Tuning a minibinder against an AhpD-like protein

The starting design is a 64-residue helical minibinder that lies against a mostly helical surface of an AhpD-like protein from the fungal family Nectriaceae. Every structure and binding outcome here is a prediction, with no measured affinity behind it.

Target sequence: MSQDQEHSEAFKKGLAVRGEVLGEKYVTKALEKCQDEYWRPAQELITEYAWGTVWTRPGLDRKQRSLLNLAFLTALKSWTELGLHTKGALRNGLTQIEIREAILQSIIYCGAPAGMEAMRVTEKAIEEYKAEASEETSRTETS

Starting design: SKEERKLKLQRYYIEGKALIFLEKVSPEKKKEALKKLPDFLKELKKAKSFKEMKDTFKRYKKSV

Co-folded model of the target and the binder:
Amino acid sequence: MSQDQEHSEAFKKGLAVRGEVLGEKYVTKALEKCQDEYWRPAQELITEYAWGTVWTRPGLDRKQRSLLNLAFLTALKSWTELGLHTKGALRNGLTQIEIREAILQSIIYCGAPAGMEAMRVTEKAIEEYKAEASEETSRTETS
Amino acid sequence: SKEERKLKLQRYYIEGKALIFLEKVSPEKKKEALKKLPDFLKELKKAKSFKEMKDTFKRYKKSV
């Protein structure tokens, strides 16, 4: 069977939405994994169905979807993904205060140990995001 | 080849951005954007690097 099959519009939109939410650098890494035989099916599945089919649905906007994911990732203790999606939440227009409030809510429903770790993870991600934004502004102004 | 597949996936990413652009563009600009889309896709396919693909998309957006 040919491996050079035409990809759906959902897959193409999924790539773009993934980059718009999580950042172009992150989607570039995902594209590299799409070339790897072991990773490709998982990366294509997530791109098409999560990013191209669910994230694009009406009814909730990207800010609301990011907010839900912060809670899910806290509950699952998925700290690497929580950091990534905290930056995505900021990119989608959530404020630092809105992120804090989501984690405070999670302390009650996911437990204090998980919620306190989520506070540390999201704090670090917010600091990194601000540093990245300042670096981009400085590079652009000096170029 | 692996390089050809990489370029193909990078084109898909830019095509996806174009699809989103078309959804968001004002009704006044949508006719022009659709009119220029085939030429944009032809130029995108000729691009030899991700940078060229992004530059091609920037020009397309500016032309609309």

The binder's first helix supplies most of the interface. Its L9 rests on target F11 and C34, Y12 on target H7, F11 and K12, and Y13 on target L15, A16 and V27. Binder K8, E15, K17 and E23 form salt bridges with target D4, K12, E20 and K13, respectively. From the third helix, F50 and K54 both meet target E24.

Each round makes substitutions in the parent, the best design so far, and is judged against it. Residues belong to the binder unless marked as the target's.

1. K2T+K8R+Y13L performs about as well as the parent in silico and is not kept. Position 8 loses its salt bridge to target D4, while position 2 still only grazes target Q35. L13 holds target L15 and V27 but lets go of A16, suggesting that a smaller hydrophobic side chain can do much of tyrosine's job.

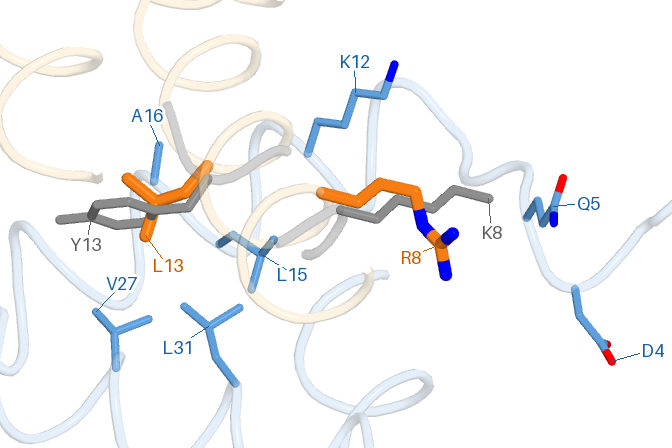
Y13L and K8R near target D4, L15 and V27, with old side chains gray, new ones orange and target residues blue. These views use one predicted model apiece and draw its polar contacts as dashes; the text follows the consensus of the predictions, so the two can differ.

2. G16Y+F50Y is predicted to impair binding severely, and the binder can no longer be placed reliably. In the parent, G16 skims target K12, K13 and A16, so a ring may not fit there. The added hydroxyl at position 50, beside target E24, could also contribute.

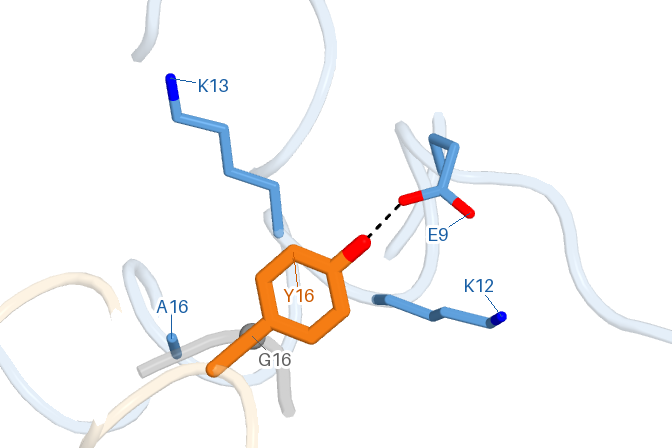
G16Y beside target K12, K13 and A16.

3. L9W+Y13K+F50R is far inferior by the score. W9 keeps target F11 and trades target C34 for H7 and L31. The lysine at position 13 leaves target V27 and pairs with target E24, which position 50 no longer touches. The new salt bridge may be poor compensation for the lost packing.

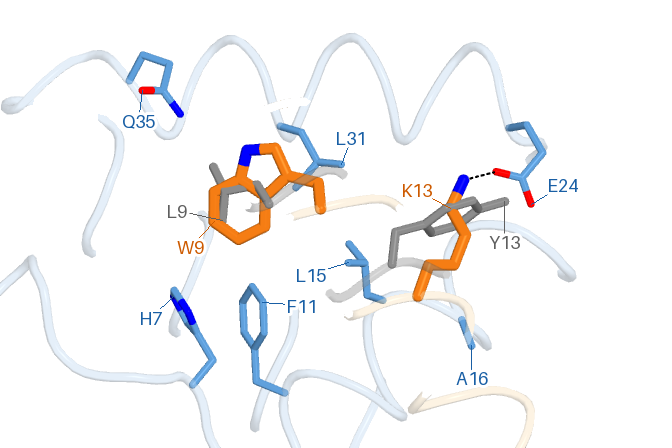
Y13K and L9W among target F11, L15, E24 and L31.

4. K6L+K17F+L19I outperforms the parent in silico and replaces it. L6 exchanges a backbone hydrogen bond to target Q35 for contact with target L31. F17 gives up a salt bridge to target E20 but lies against both that residue and target A16, while I19 keeps target E9 and K13. Extra nonpolar contact plausibly helps, though no single substitution can be credited.

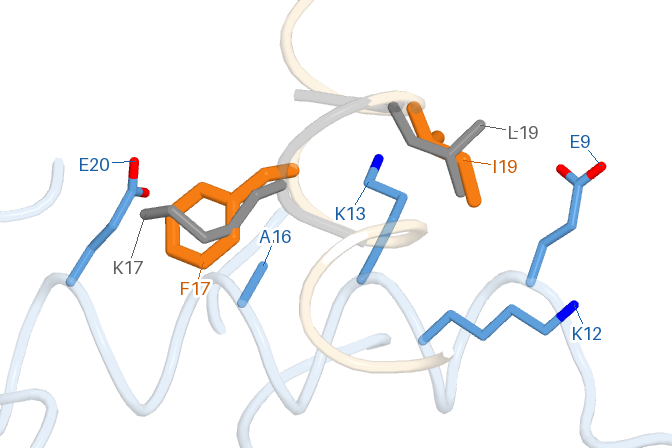
L19I and K17F facing target E9, K13, A16 and E20.

5. With L9A+Y13S, predicted binding falls sharply, and no dependable model of the complex emerges. The parent's L9 covers target F11, and its Y13 covers target L15, A16 and V27. Shortening both probably strips out the hydrophobic center of the interface.

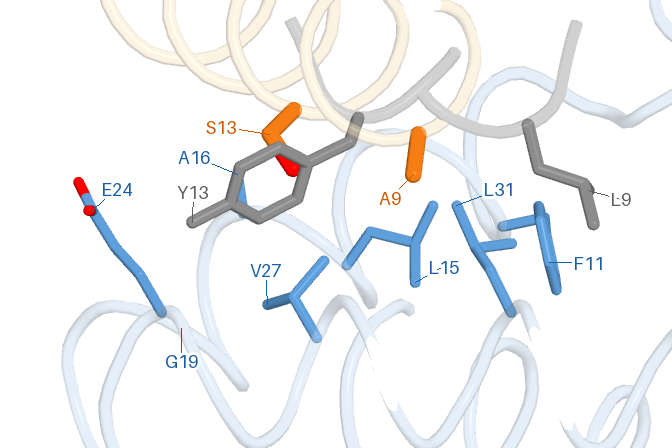
Y13S and L9A near target F11, L15, A16 and V27.

6. Y13L+G16E+I19W underperforms badly in silico, leaving the binder's position uncertain. Because Y13L is tolerated in round 1, suspicion falls on the other substitutions. Glutamate may crowd target K12, K13 and A16, and tryptophan may be too bulky between target E9 and K13.

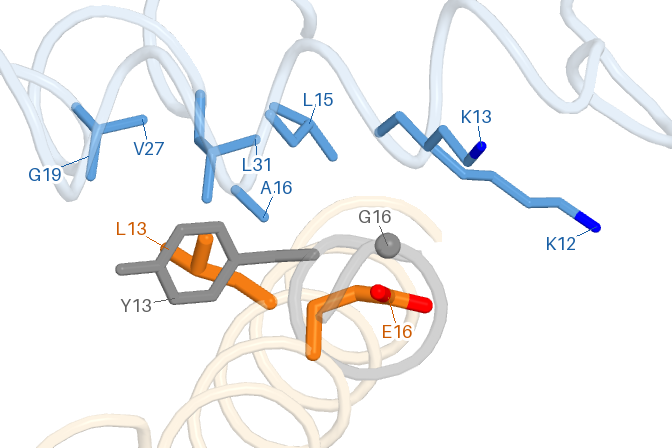
Y13L and G16E with target K12, K13, L15 and A16.

7. I19L+K54W is inferior by the score. The restored leucine touches target E9 and K13 just as isoleucine does, and W54 replaces the salt bridge to target E24 with a hydrogen bond. Losing that charge pair is a plausible cost, although side-chain shape at position 19 may also matter.

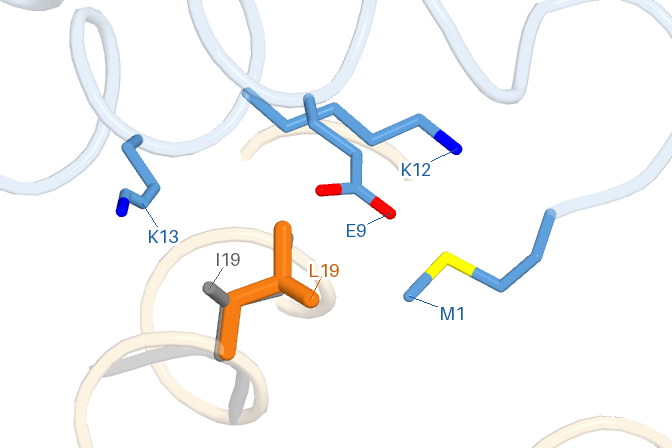
I19L beside target E9, K12 and K13.

8. Y12E is predicted to improve binding and is carried forward. Glutamate gives up target F11, stays against target H7 and K12, and adds hydrogen bonds to H7, including its backbone. These bonds appear to outweigh the nearby negative charge of target E6. As the only substitution, Y12E earns the credit.

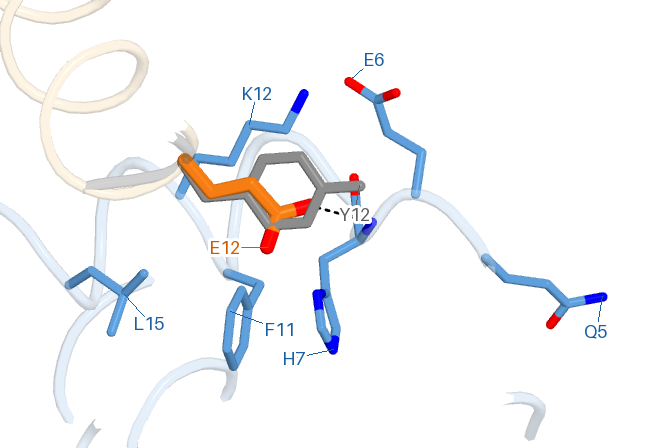
Y12E among target E6, H7, F11 and K12.

9. L9F+Q10E+E15F underperforms the new parent in silico. F9 adds target H7 and C34 to its contacts, and position 10 remains at the fringe of target L31. F15 leans on target K12 but cannot form glutamate's salt bridge. That loss, or an awkward fit of the ring at position 9, may outweigh the wider packing.

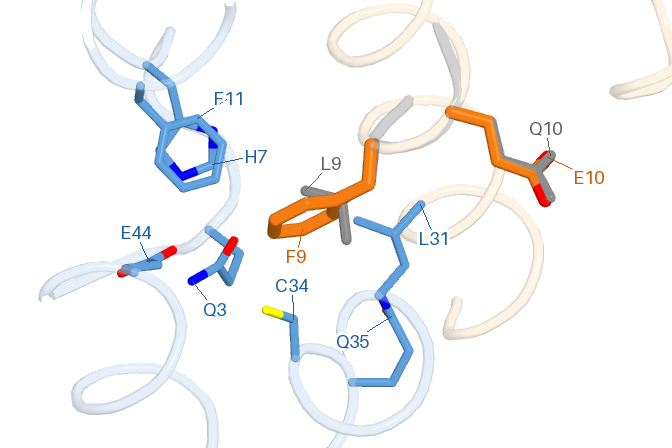
L9F and Q10E near target H7, F11, L31 and C34.

10. I20Y impairs predicted binding. Tyrosine keeps the contact with target K13 and also reaches target V17, so the contacts do not explain the decline. Touching more of the target is not necessarily an advantage.

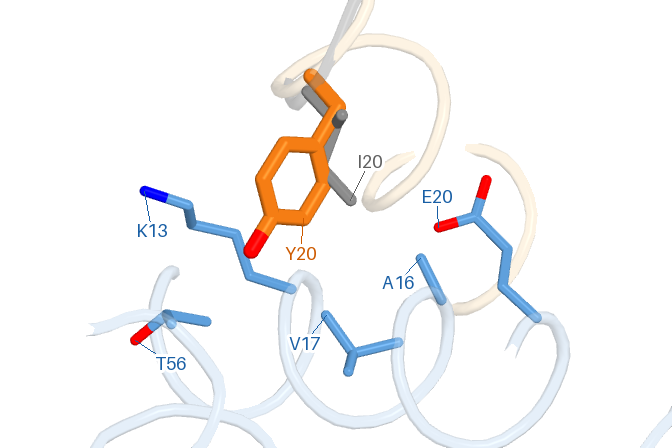
I20Y next to target K13 and V17.

11. By the score, L9Y+F17I+I19D is inferior to the parent. Y9 packs more widely and hydrogen-bonds to target E44, but I17 loses target E20. D19 stops packing against target E9 and K13 and puts a negative charge near E9. Repulsion there is one likely cost among several.

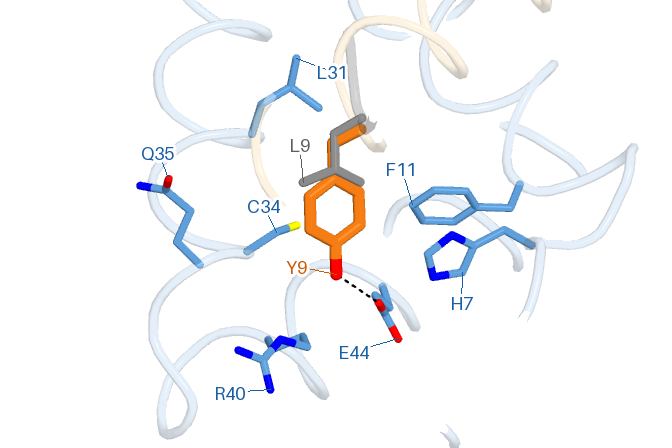
L9Y with target H7, F11, L31, C34 and E44.

12. G16S+I20L+F50M underperforms by a wide margin in silico. S16 hydrogen-bonds to the target backbone at K12 and A16, and L20 gains target A16. However, M50 only brushes target E24, and L9 loses target F11. Even a small side chain at position 16 may shift the helix, though the companion substitutions cloud that inference.

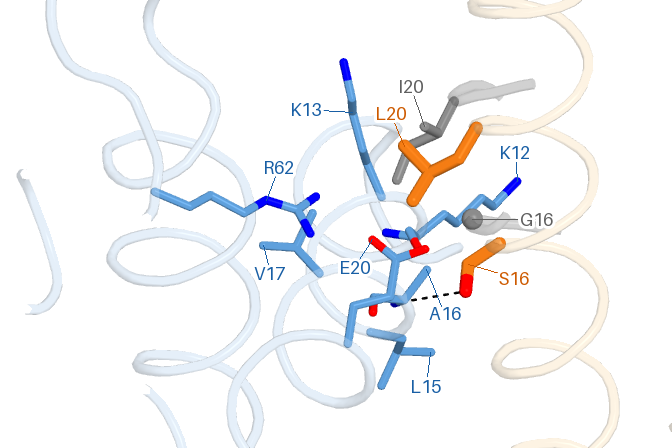
I20L and G16S facing target K12, K13 and A16.

13. R5E+K8A is superior by the score and becomes the parent. E5 settles against target Q35, which arginine scarcely reaches, while A8 abandons target D4 and Q5. Elsewhere, K2 gains backbone hydrogen bonds with target Q35, and L9 regains target C34. The start of the helix seems to seat better, through either substitution or both.

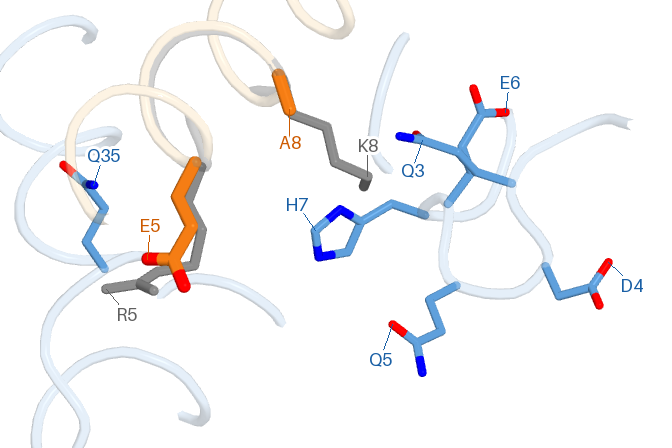
R5E and K8A near target D4, Q5 and Q35.

14. F17H leaves predicted binding essentially unchanged, so F17 stays. Histidine covers the same target A16 and E20 and adds a hydrogen bond to the latter, while K2 loses one to the backbone of target Q35. Either flat ring appears to suit this spot.

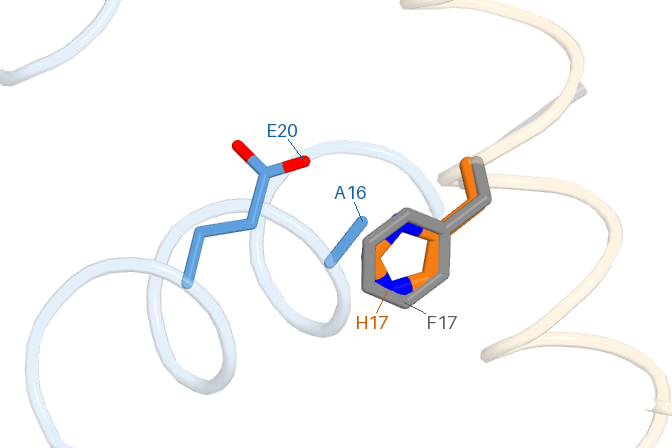
F17H beside target A16 and E20.

15. E12T+E15D+G16W is predicted to impair binding greatly and yields no trustworthy bound arrangement. Shorter side chains at positions 12 and 15 may fall short of target H7 and K12. Tryptophan also puts great bulk where glycine approaches the target helix, consistent with the crowding inferred earlier.

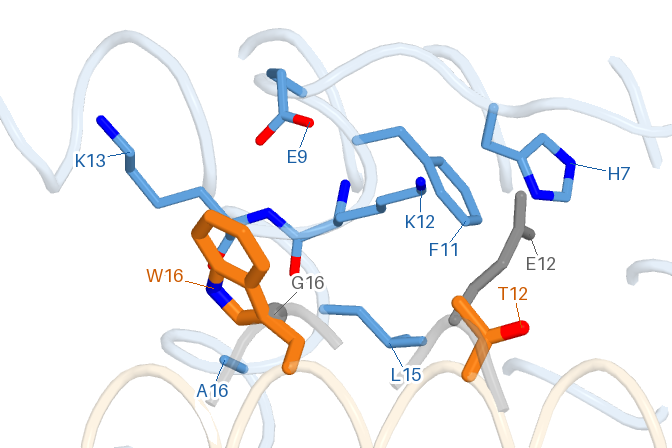
E12T and G16W with target H7, K12, K13 and A16.

16. Y13D+I19S falls far below the parent by the score, and how it would dock is unclear. Aspartate brings a charge to the nonpolar patch of target L15, A16 and V27, where shedding water is probably costly. Serine also offers less surface than isoleucine to target E9.

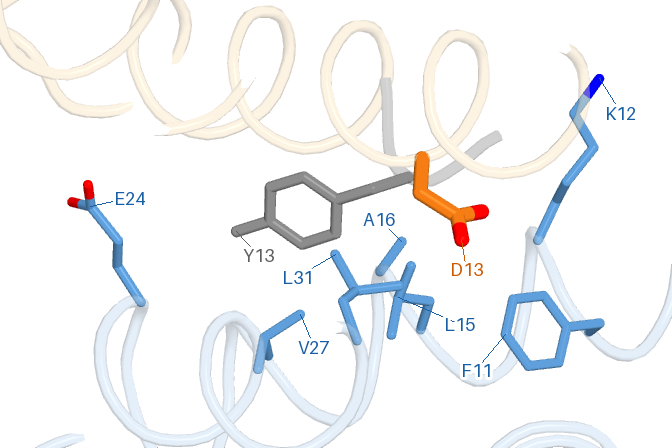
Y13D facing target L15, A16 and V27.

17. In silico, L9F+E12V+E23N underperforms heavily, with no reliable placement of the binder. Valine cannot make glutamate's side-chain hydrogen bonds to target H7, asparagine cannot form a salt bridge with target K13, and phenylalanine adds bulk near target L31 and C34. Any of these could contribute.

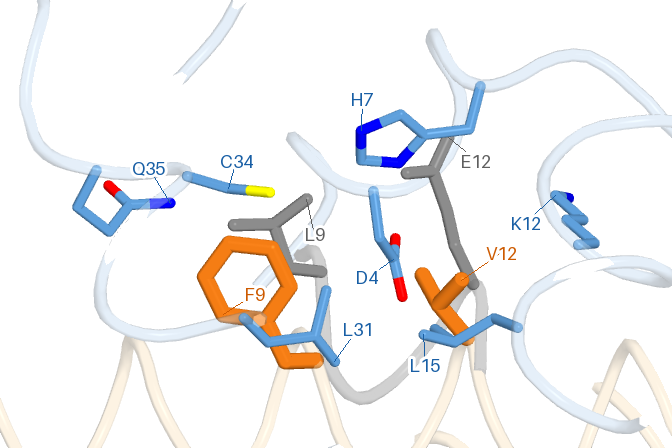
E12V and L9F near target H7, K12, L31 and C34.

18. L6A is about level with the parent by the score and is not adopted. Alanine nearly loses touch with target Q35, on which the parent's L6 now rests, but L9 picks up that contact. A large side chain at position 6 therefore seems dispensable.

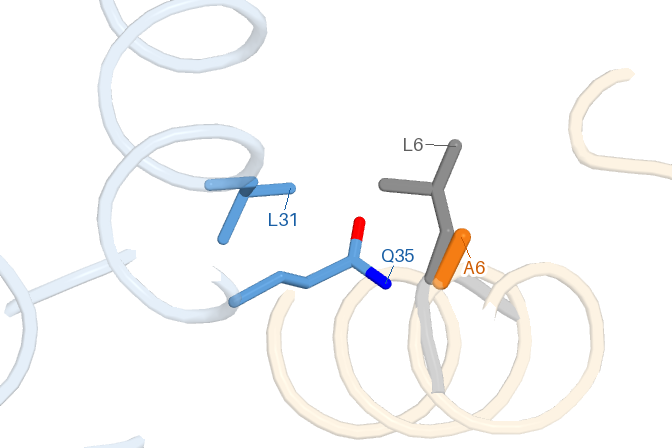
L6A beside target L31 and Q35.

19. E12N is predicted to weaken binding. Asparagine keeps a hydrogen bond to target H7 and contact with target K12, but no longer packs against the histidine or bonds to its backbone. E5 also loses target Q35. Glutamate's extra reach, its charge, or both probably account for the difference.

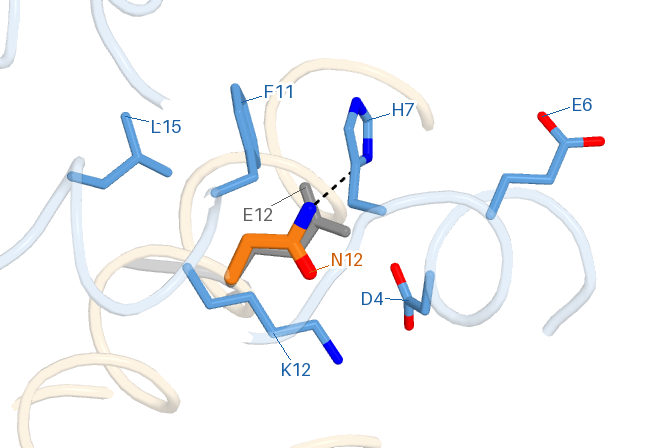
E12N among target E6, H7 and K12.

The best design is the parent from round 13, which carries R5E+K6L+K8A+Y12E+K17F+L19I. It far outperforms the starting design in silico, and its interface is modelled with confidence.

Final design: SKEEELLALQREYIEGFAIIFLEKVSPEKKKEALKKLPDFLKELKKAKSFKEMKDTFKRYKKSV

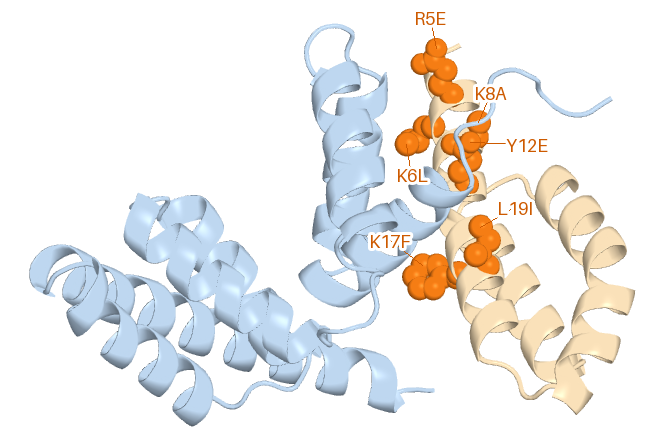
The whole final complex, with the target pale blue, the binder pale orange and side chains that differ from the start as orange spheres.

Against this target, the predictions favor a helix with a hydrophobic center and well-placed polar contacts. Leucine suits position 9, against target L31 and C34, and position 13 favors tyrosine, or perhaps leucine, over target L15 and V27. The clearest single gain is glutamate at position 12, hydrogen-bonded to target H7. Glycine at position 16 appears to allow close approach, since every design replacing it fares far worse, although each has other substitutions too.

Around that center, the predictions favor a flat ring at position 17 over target A16 and E20, isoleucines at 19 and 20, and E5 together with A8, with the start of the helix seated on target Q35. They also support keeping E15 and E23 paired with target K12 and K13, and F50 and K54 on target E24. They argue directly against asparagine at 12 and tyrosine at 20. Less directly, from combined substitutions, they discourage aromatic rings at 9, small polar or charged residues at 13, and a negative charge at 19 beside target E9.